# A minibinder against a bacterial Uma2 family endonuclease

The starting design is a 69-residue minibinder that lays its first strand alongside a strand of the target, a bacterial Uma2 family endonuclease. Backbone hydrogen bonds pair the two, while the binder's helix covers an adjoining hydrophobic patch and its second strand meets a target loop.

Target sequence: MSDHEFFEFCQLNRDLRIERTREGDLIIMPPTGGKTGRRNFTLTGLFTAWVEADGRGIGFDSSTGFTLPNGAKRSPDLAWIERSRWVALTEEEKEGFPPLCPDFVVELRSRSDALEMLQEKMTEYIANGAQLGWLIDPQEKKVYIYHPSADVCCLENPETISDDPVLPGFVLDLRRIW

Starting binder: EIRVIFQYFSDETGGSKSIVVTVDIDDDDDDFVIEEESDNDDDDDDSDEEVKKFIKIAIKALLRFRKKQ

Predicted structure:
């Protein structure tokens, strides 16, 4: 399946969540449940407020697909890129799946997500250029923090999470997510 | 051949599960092969039937899409 065919298949099946691995396997999941939907909405709203006040970048919600440098097609629950990277894209690239890995990604674990599979996705994002990743696990009340060239940090039942210098001044109140 | 991975929550196990379906889109036959790679001995027909319906609908959509290309 070509990249163009994959994009068209996704557009024809907007009620499905569809990704493609670097090996060419399709991953298909049903629509998000109510708990995950509420959490995604809150997370996106809190992050959007920061993105607009900060001004350095562009945020993307869970409906956005990206073509990673390794060829995988991924749709993180939340993404952010520095504005210069967005401006550098052609209009065609902006209309499709941006051919880049975001600088910051979040994966929000639902009960249908195996933790190990999300951890593999986070490692993939970092290997493809992400500067920060948060894997938020409401089931276990844990946050896994991913940085380039650093071991994964696991926070147990944190009240807040933040990152400087990638997200200066952004403090996520996890009590609103749990 | 295209491998399609379906990820879902199983009420029976209380956890996440994956089902892998291999679709032979180069065959003139509309039949497709379902190969399950996860634990399969504990299937409850009541809870898993909606997942099976979802899988069949998604695979048929993929096959129809490929026929039009």
């Amino acid at each position: 399946m070509s990249d163009h065919e994959f994009f068209e298949f996704c557009q024809l099946n907007r009620d499905l969540r569809i990704e493609r691995t670097r090996e060419g396997d399709l991953i298909i999941m049903p629509p998000t449940g109510g708990k995950t939907g509420r959490r995604n909405f809150t997370l996106t709203g809190l992050f959007t407020a920061w993105v607009e006040a900060d001004g350095r970048g562009i945020g993307f919600d869970s409906s956005t697909g990206f073509t990673l440098p390794n060829g995988a097609k991924r749709s993180p629950d939340l993404a952010w890129i520095e504005r210069s990277r967005w401006v550098a894209l052609t209009e065609e690239e902006k209309e499709g799946f941006p051919p880049l890995c975001p600088d910051f990604v979040v994966e929000l674990r639902s009960r249908s997500d195996a933790l190990e599979m999300l951890q593999e996705k986070m490692t993939e994002y970092i290997a493809n250029g992400a500067q920060l990743g948060w894997l938020i696990d409401p089931q276990e009340k844990k946050v896994y923090i991913y940085h380039p060239s650093a071991d994964v940090c696991c926070l147990e039942n944190p009240e807040t999470i933040s990152d400087d210098p990638v997200l200066p001044g952004f403090v996520l109140d996890l009590r609103r997510i749990w | 051949e295209i491998r399609v991975i379906f990820q879902y929550f199983s009420d029976e196990t209380g956890g996440s599960k994956s089902i892998v379906v291999t679709v032979d889109i180069d065959d003139d036959d509309d039949d497709f092969v379902i190969e399950e790679e996860s634990d399969n001995d504990d299937d409850d027909d009541d809870s898993d039937e909606e997942v099976k319906k979802f899988i069949k609908i998604a695979i048929k959509a993929l096959l129809r899409f490929r026929k039009k290309q």

All structures and effects on binding here are computed, not measured. Each candidate is compared with the parent, the best design up to that point.

## The paired strand and its surroundings

The first candidate is Phe9Trp, on the binder's first strand, where phenylalanine rests against the target's Arg111 and Ser112. With this replacement, the complex is predicted to be about as stable as before. Tryptophan touches the same residues, so the larger ring seems to add little, and the parent stays.

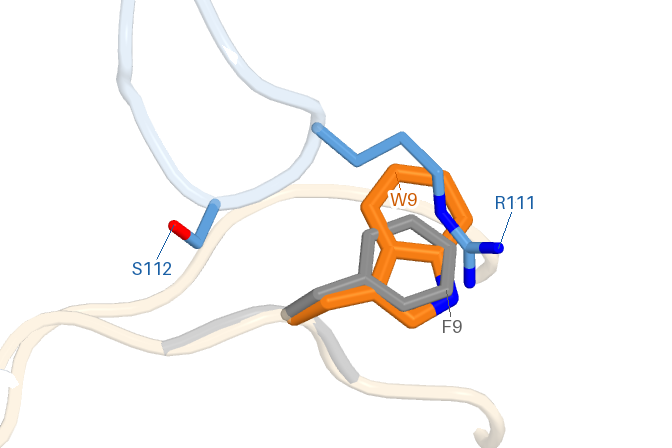
Phe9Trp beside target Arg111 and Ser112, with the old side chain gray, the new one orange and target residues blue. These views use one predicted model apiece and draw its polar contacts as dashes; the text goes by what most predictions agree on, which may be fewer bonds.

Leu62Ile changes a helix residue that packs against the target's Phe9 and Leu26. The substitution is neutral for predicted affinity and is not kept. Isoleucine holds on to target Phe9 but lets go of Leu26, a loss that appears tolerable.

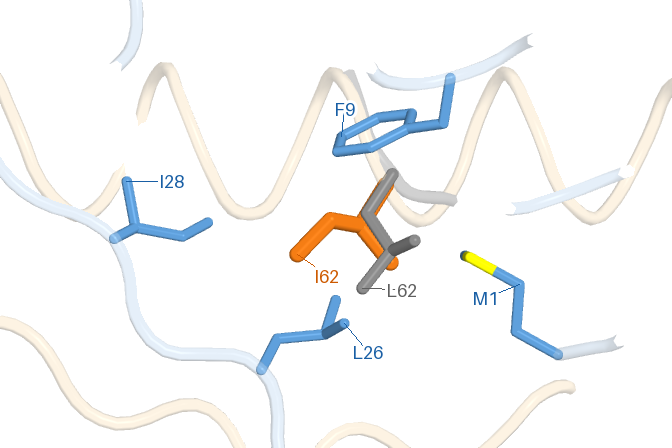
Leu62Ile with target Met1, Phe9, Leu26 and Ile28.

Phe6Thr replaces a ring on the paired strand that lies against target Ile28. The modelled interface comes out better, and this becomes the parent. Threonine hydrogen-bonds to the Ile28 backbone, and the binder's Ala58 now packs on that residue, although Gln7 loses its own backbone bond there. Target Ile27 also loses its contacts, as binder Ile5 picks up Asp25. A small, strand-favoring residue able to bond to the backbone may suit this spot better than a bulky ring.

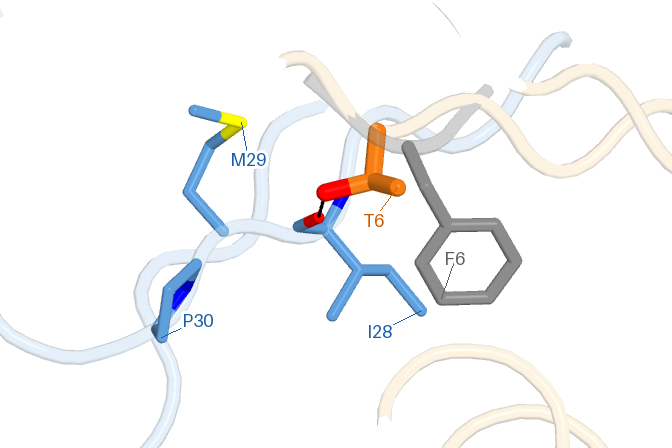
Phe6Thr with target Ile28, Met29 and Pro30.

Asp11Glu lengthens a binder loop residue that only grazes target Arg111. In the model, it leaves the binder better at binding, and it joins Thr6 in the parent. Glutamate forms a salt bridge with Arg111, probably because the extra methylene brings the same charge within reach.

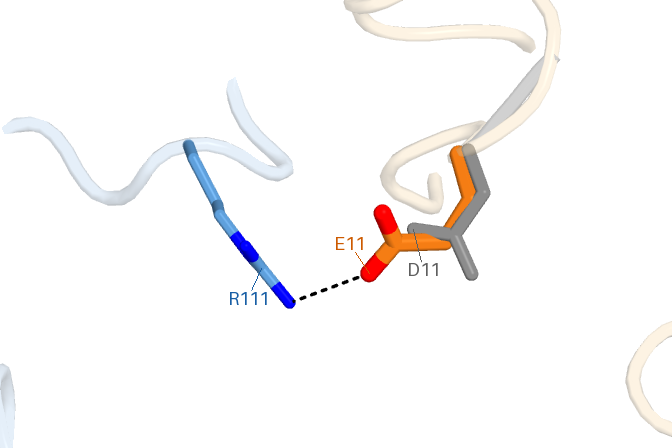
Asp11Glu with target Arg111.

Ile5Leu alters a strand residue that touches target Asp25 and makes backbone hydrogen bonds to Leu26 and Ile28. The complex is expected to be no more or less stable, so isoleucine stays. Leucine trades Asp25 for Ile27 and Met117 while preserving the backbone bonds, which may be what matters most here.

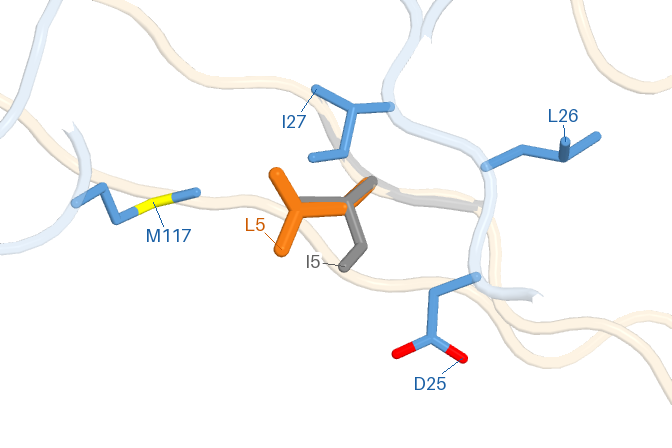
Ile5Leu with target Asp25, Leu26, Ile27 and Met117.

## The helix face and the target loop

Phe54Arg replaces a helix residue nestled among the target's Leu16, Ile28, Met29 and Pro30. Predicted affinity falls sharply, and the candidate is dropped. Arginine retains only Met29 from that set and hydrogen-bonds to Ser112. The binder shifts toward the target loop, and both Ile5 and Thr6 lose their bonds to Ile28. A charged, flexible chain is probably a poor substitute for a ring in this hydrophobic site.

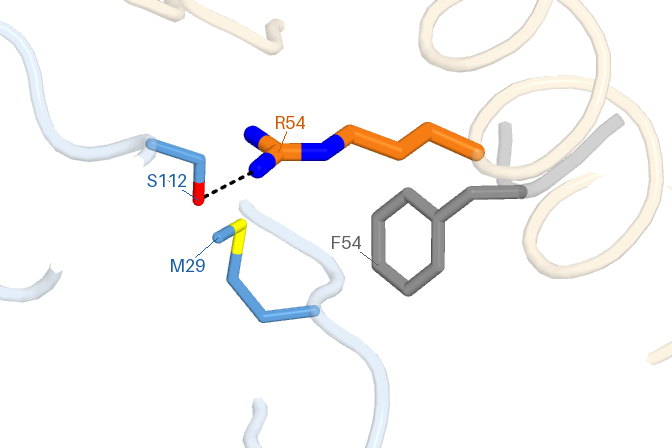
Phe54Arg with target Met29 and Ser112, the old binder overlaid on the new pose.

Leu62Met returns to the leucine that contacts target Phe9 and Leu26. It fares far worse than the parent in the calculation and is discarded. Methionine keeps Phe9 and loses Leu26, but so did isoleucine, so that alone cannot explain it. Here the binder's Phe54 also comes away from Leu16, Ile28 and Met29, suggesting that the longer side chain disturbs how the helix sits.

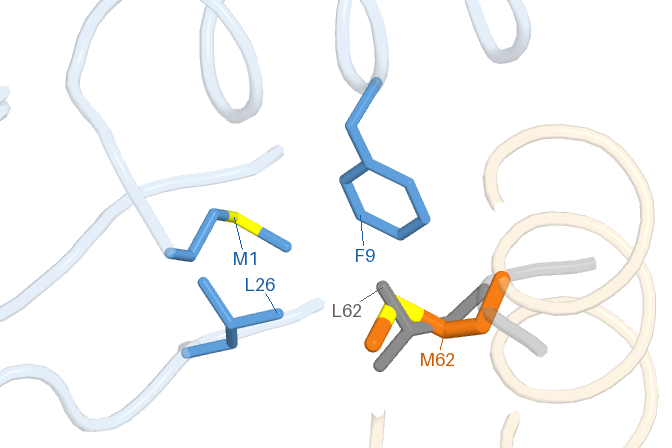
Leu62Met with target Met1, Phe9 and Leu26.

Phe9Trp comes up again, now in the parent carrying Thr6 and Glu11, where the phenylalanine touches target Arg111. Modelled binding is no better or worse, and phenylalanine stays. Tryptophan leans on the same arginine, so either ring appears to serve.

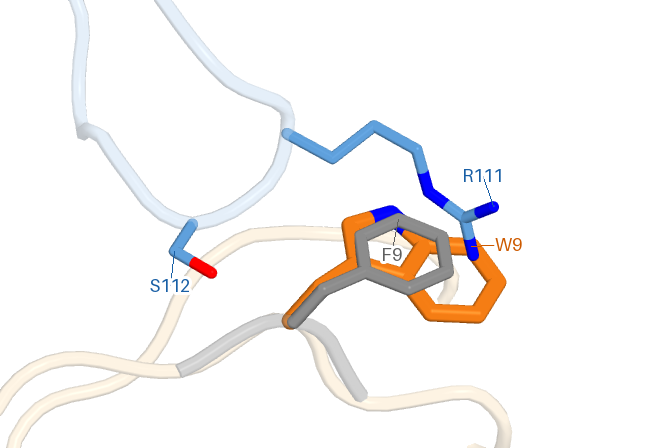
Phe9Trp with target Arg111 and Ser112.

Phe54Ile puts an aliphatic residue in place of the ring that contacts target Leu16, Ile28, Met29 and Pro30. The complex is predicted to be much less stable, and the parent stands. Isoleucine reaches only Pro30. Taken with the arginine result, this suggests that the site needs the breadth of the ring as well as its hydrophobicity.

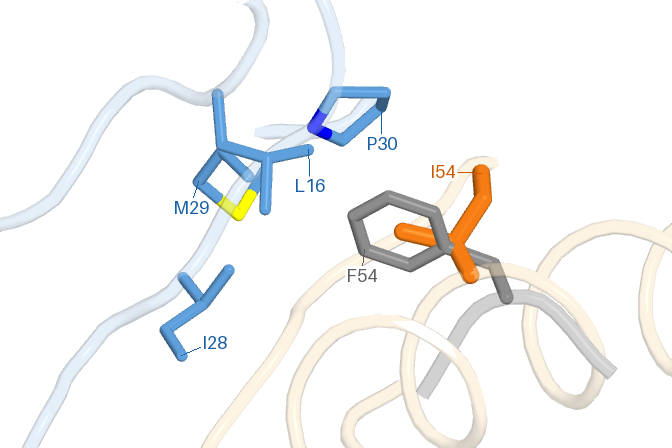
Phe54Ile with target Leu16, Ile28, Met29 and Pro30.

Ser16Ala removes a hydroxyl on the binder's second strand, where serine sits against target Ser112 and Ala114. Computed affinity is essentially unchanged, so serine is retained. Alanine keeps those neighbors and adds Asp113, which implies that the hydroxyl is dispensable.

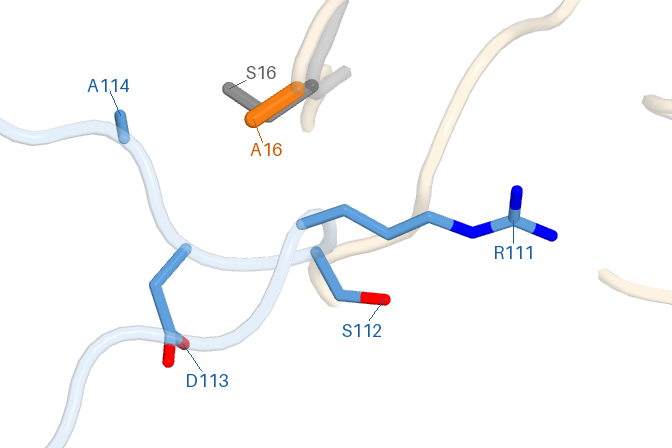
Ser16Ala with target Arg111, Ser112, Asp113 and Ala114.

Phe9Lys swaps the binder ring lying on target Arg111 for a positive charge. The predicted interface is far worse, and the replacement is set aside. Lysine ends up near target Arg109, while the binder's Ser16 leaves the loop and Gln7 leaves Met29. Charge repulsion and the loss of aromatic packing probably both contribute.

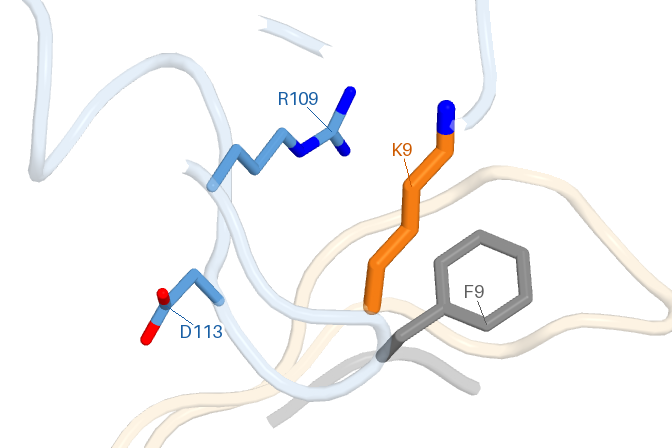
Phe9Lys with target Arg109 and Asp113, the old binder overlaid on the new pose.

## Along the strand pair and the interface rim

Gln7Ser shortens a binder strand residue that touches target Met29 and Met117. In the model, binding is much the same, and glutamine stays. Serine keeps Met29 but not Met117, so the longer reach seems to count for little.

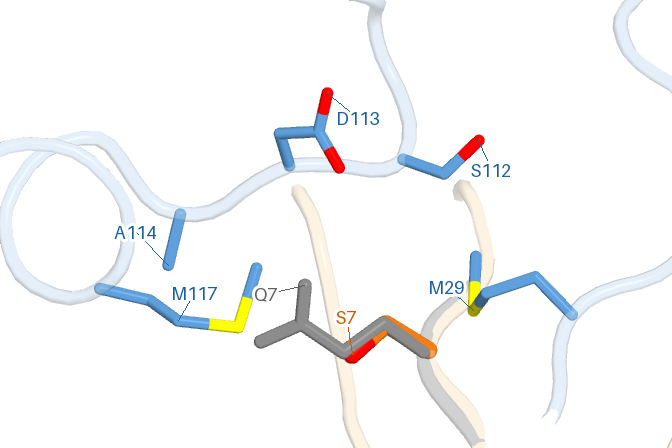
Gln7Ser with target Met29, Ser112, Asp113, Ala114 and Met117.

Thr6Ala trims the residue that hydrogen-bonds to the backbone of target Ile28. The complex is expected to be much less stable, so threonine remains. Alanine makes no such bond and scarcely meets Ile28. Threonine's advantage over phenylalanine therefore seems to go beyond smaller size, probably involving its hydroxyl and its branched, strand-favoring shape.

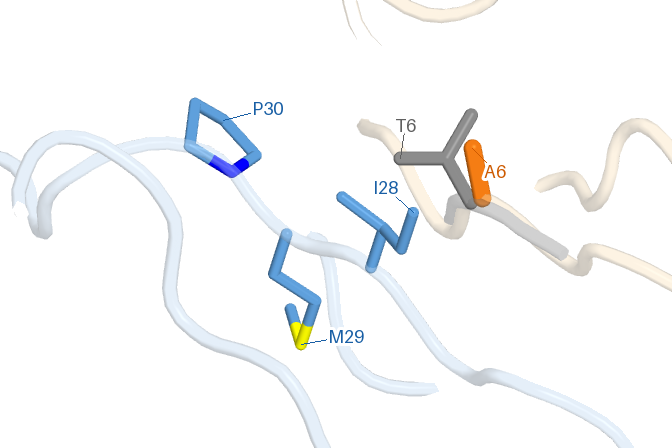
Thr6Ala with target Ile28, Met29 and Pro30.

Arg66Lys changes the helix residue that forms a salt bridge with target Glu5. The effect on predicted affinity is neutral, and arginine is kept. Lysine makes the same bridge, so either positive group appears adequate.

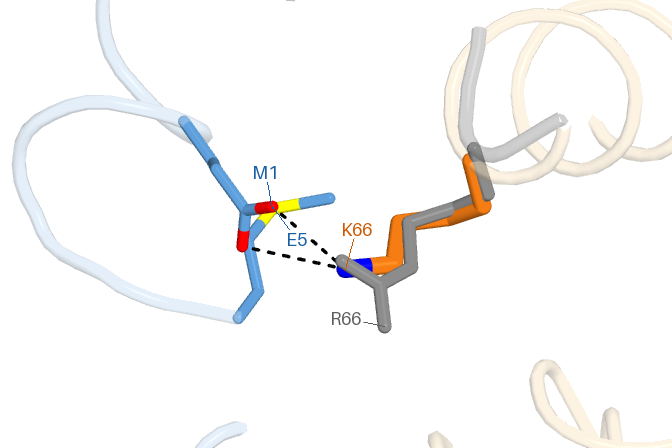
Arg66Lys with target Met1 and Glu5.

Ile2Met alters the start of the binder's first strand, where isoleucine packs against target Leu26. The calculation puts it level with the parent, which stays. Methionine also covers Leu26, suggesting that this position is flexible about hydrophobic shape.

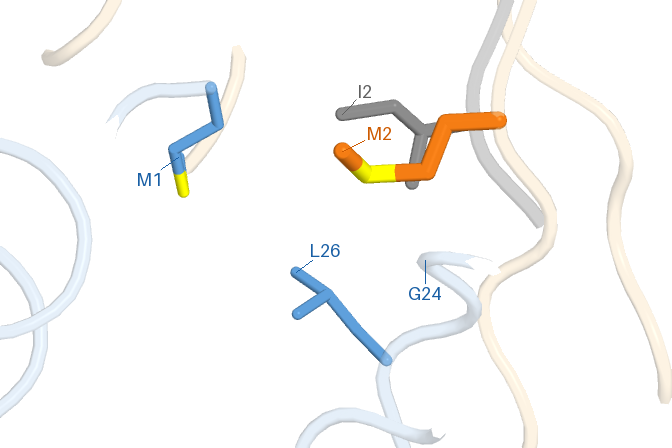
Ile2Met with target Met1, Gly24 and Leu26.

## The resulting design

The best design carries Phe6Thr + Asp11Glu. It is predicted to bind better than the starting design, and its interface is modelled with confidence.

Final binder: EIRVITQYFSEETGGSKSIVVTVDIDDDDDDFVIEEESDNDDDDDDSDEEVKKFIKIAIKALLRFRKKQ

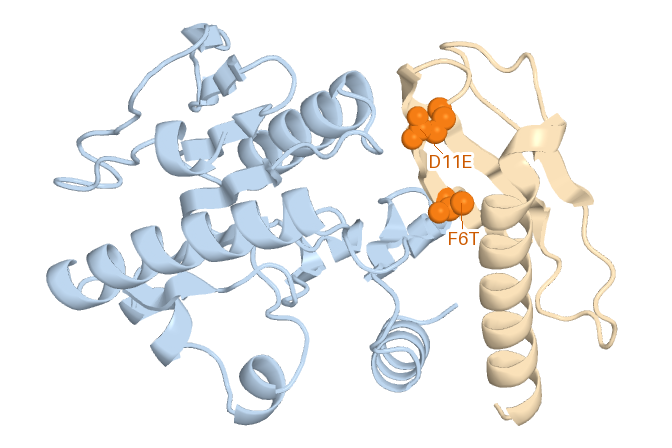
The final complex, with the target pale blue, the binder pale orange and the side chains that differ from the start as orange spheres.

## What the target wants

The predictions favor a binder strand paired with target Leu26 and Ile28 through the backbones of Arg3 and Ile5, with Arg3 also forming a salt bridge to target Asp25. Binder position 6 does best with threonine bonding to the Ile28 backbone. Position 2 accepts isoleucine or methionine, position 5 isoleucine or leucine, and position 7 glutamine or serine.

On the helix, the predictions favor phenylalanine at 54, spanning target Leu16, Ile28, Met29 and Pro30, and leucine or isoleucine at 62 against target Phe9. Binder Phe65 packs broadly on the target's N-terminal helix, though no replacement tests it. Position 66 can offer either arginine or lysine to target Glu5.

At the target loop, they favor an aromatic ring at binder position 9 and a glutamate at 11, both engaging Arg111, with serine or alanine at 16. The choices to avoid, each predicted to weaken binding greatly, are alanine at 6, lysine at 9, arginine or isoleucine at 54, and methionine at 62.